# A nanobody against an acidic helix of a metallopeptidase

The surface covered by this nanobody centred on a helix where negatively charged glutamates sat beside hydrophobic leucines. It belonged to a metallopeptidase family protein from the Terrabacteria group. Nothing here was measured: all structures and binding effects are computational predictions.

Target sequence: MFSPSQITLDDFQELVEEALLTLPDEISSVMDNVAVTVAEHPSAAQRRAVRLKPGQALYGLYQGVPLTRRATNYGMVPPDRITIFMYPMVYNHHTPEAIRRQVRRTVLHEIGHHFGMDEDHLRRLGY

Starting nanobody: QVQLQESGGGLVQAGGSLRLSCAASGNDPNAKSAGWYRQAPGKEREFVAAILSGGRTNYADSVKGRFTISRDNAKNTVYLQMNSLKPEDTAVYYCASNLRFYWGQGTQVTVSS

A model of the two together, with the target as the first chain:
């Protein structure tokens, strides 16, 4: 019998994909060149970059230059990336529904923050 | 960068069938998931169907049992088989890769009564 504590990275990726189906159109439209990936844990460099405290979970991280800050000389640049971290997520959330809900919340926060949306705006989008 | 091109739209009588295709090309054609959305005049774009990276499929309630999404990874092509078409299915159909991150230009489907 499948249980969330035994989830594989492939299973987790499908949960992330299911959560992305529910994103508001406003958020989806700004993600036109943003890749979403999964990883087991944040790297040491990622933990340092956000100054993650011991015991604090990092569920996701946006890496890249926001579209609103790219100059007119924008060239061939790799897509921006959101990484969703599996073990922090599944350690703190124990059902597929809870994981999907937290993934959606995480993506809305990373994208909204990156593109200048405040908490009231995100709340209206269903955060 | 992924580029998407839809084809297979057109005019069909109610009760008929169409098969839409979405060919992907570009630097990273290994899209993990794909989907179809549609937009009727004066309405917001709505979800139709998705095929996830593991092959699981999801459908809007309005199309369950009538539409089937599939994928041919060797051809980097996603299909939407649309059966038992209704006038309410009239819309521009858009394919999307990585669910909603890359979009095609759309293909018109018109279902006459």

At the start, the nanobody's second binding loop, CDR2, met target Glu14, Glu17, Glu18 and Leu21, while CDR3 touched Glu17, Leu20, Leu21 and Ser28. Numbering is sequential along each chain, without an antibody scheme. Each design was made from, and compared with, the best so far, called the reference.

## CDR2 and the helix glutamates

The first design, L52Q in CDR2, ranked worse. Binder Leu52 had rested against target Glu18, whereas the glutamine variant had no reliable bound position. A polar amide may have been a poorer partner for the glutamate's hydrocarbon stem.

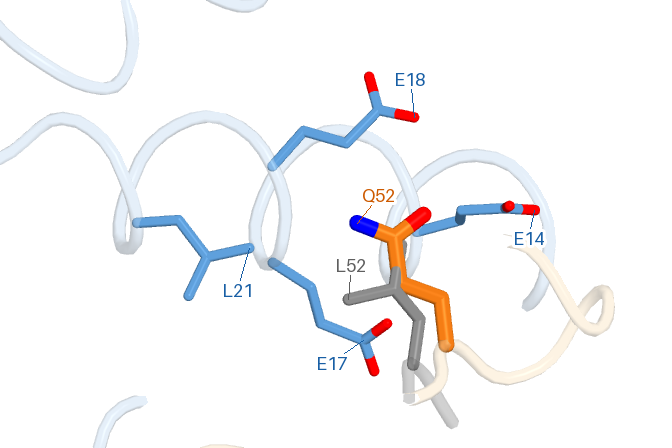
L52Q, with the old side chain gray, the new one orange, and target Glu14, Glu17, Glu18 and Leu21 blue. Each close-up shows one of several predicted models, with close polar atoms joined by dashes; the description keeps to bonds found in a majority of the models.

G54N was predicted to destabilize the complex. The backbone of binder Gly54 had hydrogen-bonded to target Glu14. With asparagine, the nanobody's placement was uncertain, leaving no contacts to explain the loss.

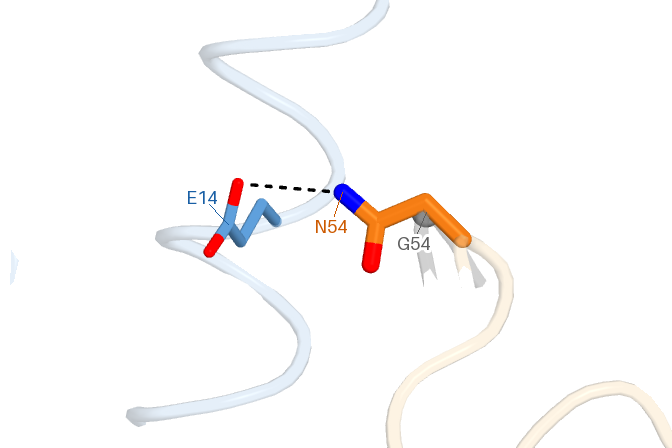
G54N beside target Glu14.

With G54D, computed binding went down, and no dependable pose emerged. Aspartate probably put a negative charge too near target Glu14.

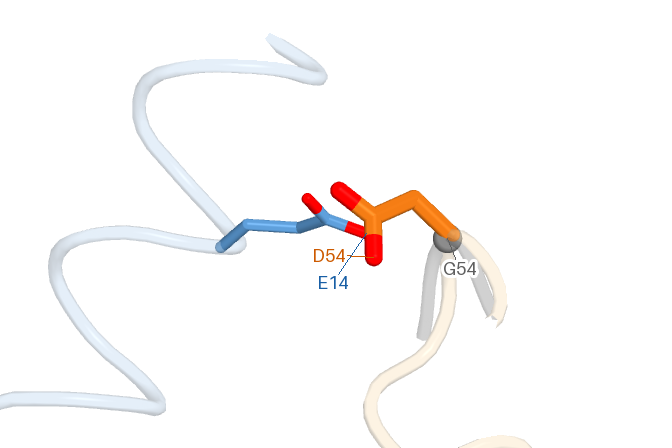
G54D laid onto the reference pose, with target Glu14.

L52V made binding less likely, by the model, and the variant could not be placed with confidence. Valine is hydrophobic but shorter than leucine, suggesting that the fit against target Glu18 also depended on shape.

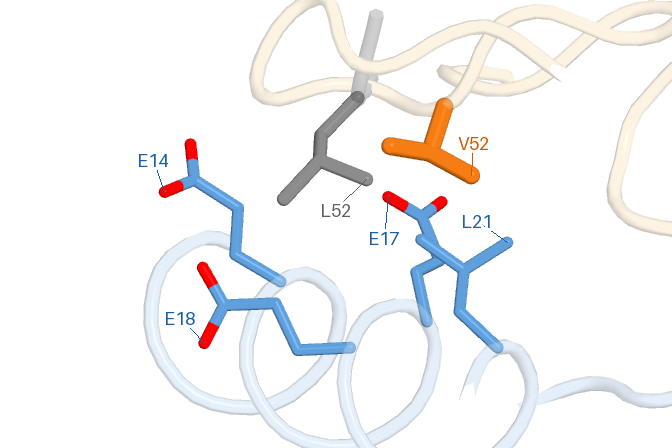
L52V with target Glu14, Glu17, Glu18 and Leu21.

S53R + R56Y + L99F decreased predicted affinity. In the reference, binder Ser53 hydrogen-bonded to target Glu17, Arg56 formed a salt bridge with target Glu18, and Leu99 in CDR3 lay against target Glu17, Leu20 and Leu21. The variant had no convincing pose. Added bulk or the removed salt bridge could have been responsible, but the mutations were not separated.

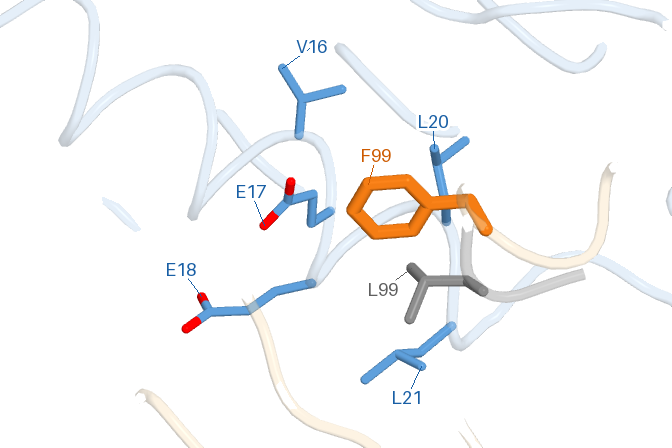
L99F laid onto the reference pose, with target Val16, Glu17, Glu18, Leu20 and Leu21.

G54R + R56K ranked far better and became the reference. Where glycine had offered a backbone hydrogen bond, binder Arg54 leaned on target Asp10 and formed salt bridges with Asp11 and Glu14. Binder Lys56 preserved the bridge to target Glu18. A long, positive side chain suits such an acidic cluster, although the gain belonged to the pair of mutations.

Contacts also appeared elsewhere. Framework Arg45 formed a salt bridge with target Asp25, while binder Leu52 and Tyr102 reached target Glu17 and Asn33, respectively.

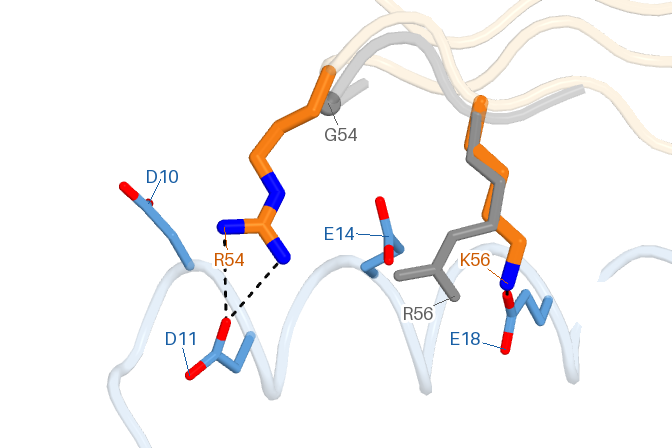
G54R + R56K with target Asp10, Asp11, Glu14 and Glu18.

## CDR1, CDR3 and the end of the helix

A31G + S33Q + R100Y increased predicted affinity, and all three mutations were carried forward. In CDR1, position 31 had no lasting target contact before or after, while Gln33 settled against target Glu17, which serine had only grazed.

In CDR3, Arg100 had no longer held its original contact with target Ser28. Tyr100 hydrogen-bonded to the backbone of target Leu20 and Leu21 and nestled among Leu20, Leu23, Ser28 and Met31. A ring tipped with a hydroxyl plausibly suited this mix of hydrophobic side chains and available backbone.

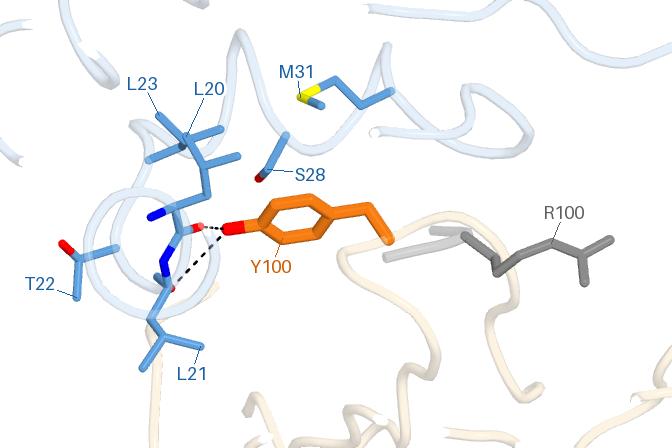
R100Y with target Leu20, Leu21, Leu23, Ser28 and Met31, the old binder laid onto the new pose.

P29L in CDR1 was predicted to stabilize the complex and joined the reference. Neither proline nor leucine touched the target consistently, so contacts did not explain the gain. Removing proline's backbone constraint may have helped indirectly.

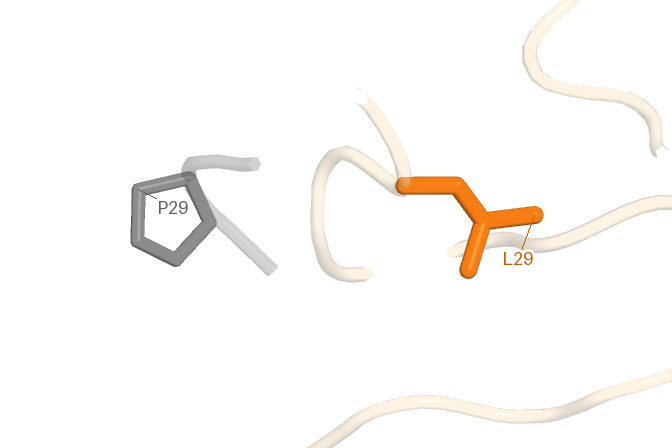
P29L with the old binder laid onto the new pose and no target residue near enough to draw.

For S53T + Y100R + F101Y, computed binding went down. Binder Thr53 kept serine's hydrogen bonds to target Glu17, and Tyr101 covered the same patch as Phe101: target Asn33, Val34, Ala35 and Pro79.

More changed at binder position 100, where tyrosine by now bonded to the backbone of target Leu20, Leu21 and Leu23. Of those bonds, arginine kept only the one to Leu21. It touched Leu23 and hydrogen-bonded to Ser28 but left Met31 behind. Binder Leu99 also lost contact with target Leu20.

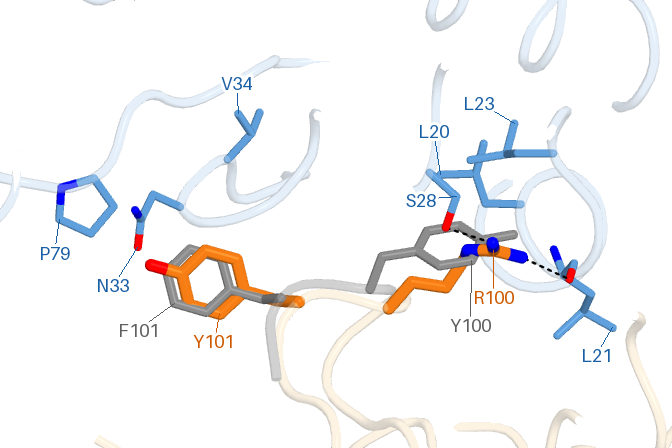
Y100R + F101Y with target Leu20, Leu21, Leu23, Ser28, Asn33, Val34 and Pro79.

Y100R alone ranked worse. Arginine again retained the bond to the backbone of target Leu21, while tyrosine's other hydrogen bonds and its packing disappeared. This design isolated position 100 and supported the idea that tyrosine's combined contacts mattered.

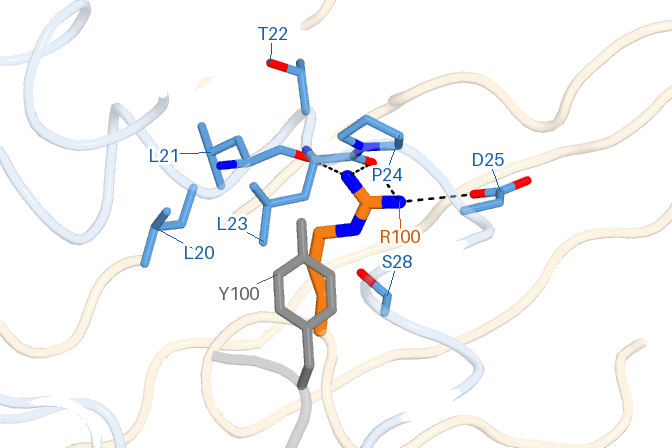
Y100R with target Leu20 through Asp25, and Ser28.

## Across the helix and the neighbouring strand

S53G + F101I sharply decreased predicted affinity. Binder Gly53 kept the backbone hydrogen bond to target Glu17 but lacked serine's hydroxyl bond. Binder Ile101 still touched target Val34 and Ala35, without reaching Asn33 or Pro79 as the broader ring had. The salt bridge from binder Arg45 to target Asp25 also went, as did Tyr100's bond to the backbone of target Leu23. Trimming both loops may have loosened the whole interface.

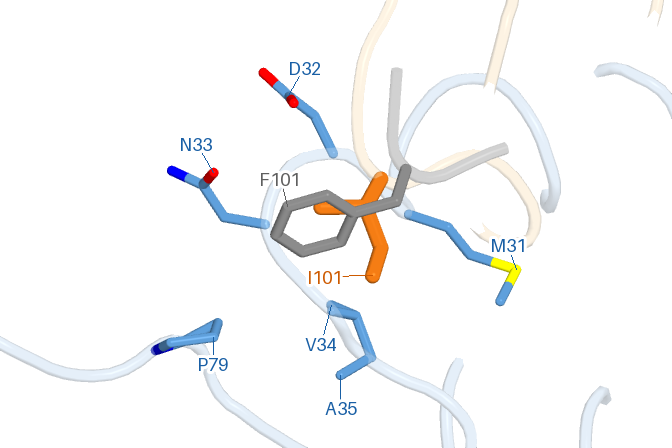
F101I with target Met31 through Ala35, and Pro79.

A50N + L52R + L99I was much less likely to bind, by the model. Binder Ala50 and Leu52 had both touched target Leu21, with Leu52 also covering Glu17 and Glu18. Binder Leu99 had spanned target Glu17, Leu20 and Val36. No trustworthy pose remained. Polar groups may have been unwelcome around target Leu21, even with acidic residues nearby, and isoleucine's different branching could have contributed.

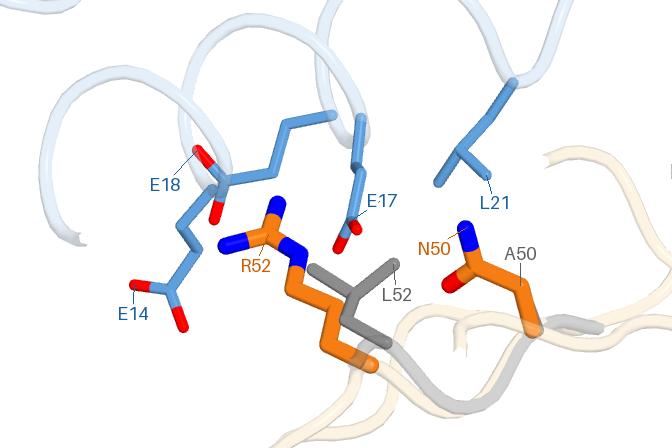
A50N + L52R laid onto the reference pose, with target Glu14, Glu17, Glu18 and Leu21.

L52G + N58R + Y100P ranked far worse, and the nanobody adopted a different pose. Binder Gly52 gave up leucine's packing and only brushed target Glu14. Binder position 58 left target Leu21 to form salt bridges with Asp10 and Asp11, while Pro100 lay against target Phe2, Gln6, Ile7 and Asp11. The new charge pairs apparently could not compensate for abandoning the contacts around Leu21.

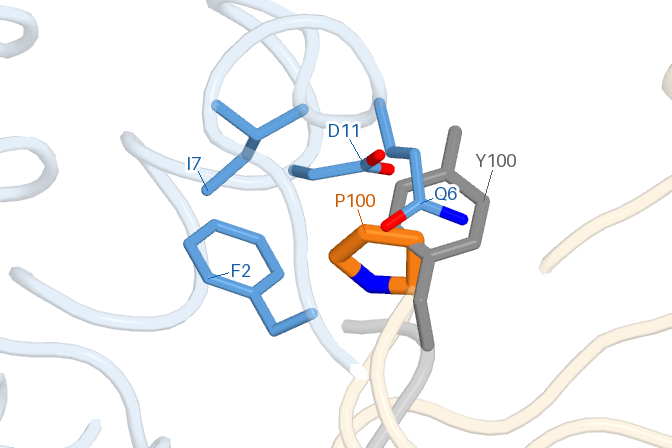
Y100P with target Phe2, Gln6, Ile7 and Asp11, the old binder laid onto the new pose.

L52F + Y100F was predicted to destabilize the complex greatly, and its binding position was unresolved. Phenylalanine may have been too bulky for binder Leu52's place on the helix, and at position 100 it lacked the hydroxyl for bonding to the target backbone. Either change, or both, could have mattered.

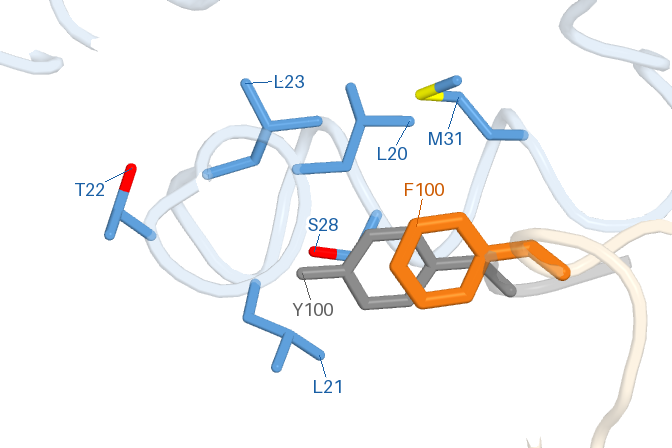
Y100F with target Leu20 through Leu23, Ser28 and Met31.

With L99R, computed binding went down steeply. Arginine kept contact with target Leu20 but lost Glu17 and Val36. Binder Tyr37 and Tyr100 both lost hydrogen bonds to the backbone of target Leu21, and binder Phe47 parted from target Thr22. In exchange, binder Phe101 gained a backbone hydrogen bond with target Asn33, and binder Trp103 touched target Asp32. A long, charged side chain in this largely hydrophobic spot seemed to unsettle its neighbours.

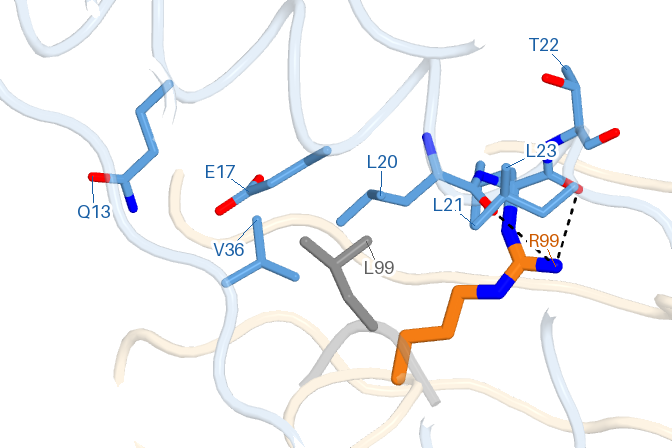
L99R with target Gln13, Glu17, Leu20 through Leu23, and Val36.

L99P + Y100P + F101L decreased predicted affinity. The CDR3 residues changed partners: Pro99 touched target Ala35, and Pro100 took over Phe101's former patch. Binder Leu101 lay against target Ser28 and Met31 and made backbone hydrogen bonds with Asn33 and Val34. These contacts with the strand region apparently did not replace the loop's lost hold on the helix.

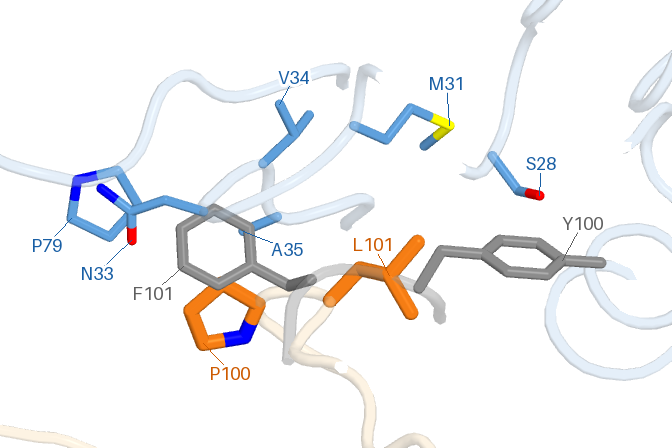
Y100P + F101L with target Ser28, Met31, Asn33, Val34, Ala35 and Pro79, the old binder laid onto the new pose.

## The whole interface

The best design overall carried P29L + A31G + S33Q + G54R + R56K + R100Y. It ranked far better than the starting nanobody, and its interface was predicted with confidence.

Final nanobody: QVQLQESGGGLVQAGGSLRLSCAASGNDLNGKQAGWYRQAPGKEREFVAAILSRGKTNYADSVKGRFTISRDNAKNTVYLQMNSLKPEDTAVYYCASNLYFYWGQGTQVTVSS

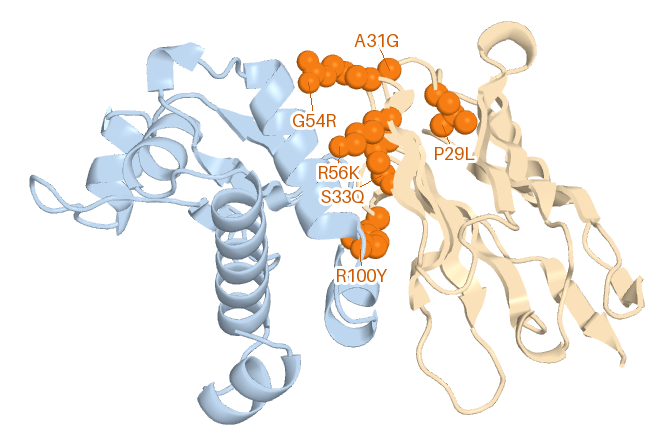
The final complex, with the target pale blue, the binder pale orange and side chains that differ from the start as orange spheres.

The predictions favored positive charge facing the target's acidic side chains: binder Arg54 at Asp11 and Glu14, Lys56 at Glu18, and Arg45 at Asp25. Target Glu17 was served by the small, hydrogen-bonding Ser53 of the binder, with Gln33 alongside.

Around target Leu20 and Leu21, they favored close, largely hydrophobic packing from binder Leu52 and Leu99, supported by Phe47 and Ala50. Binder position 100 did best with tyrosine, which both packed and bonded to the target backbone, and an aromatic ring at 101 covered the patch from target Asn33 to Ala35 and Pro79.

They disfavored asparagine or aspartate at binder position 54, arginine at 99 or 100, and every tested replacement of Leu52. Combinations that put proline into CDR3 or trimmed positions 53 and 101 also fared poorly. Even on this acidic target, the modelled interface benefited from positive charge at its edges while calling for well-fitted leucines and aromatic rings at its centre.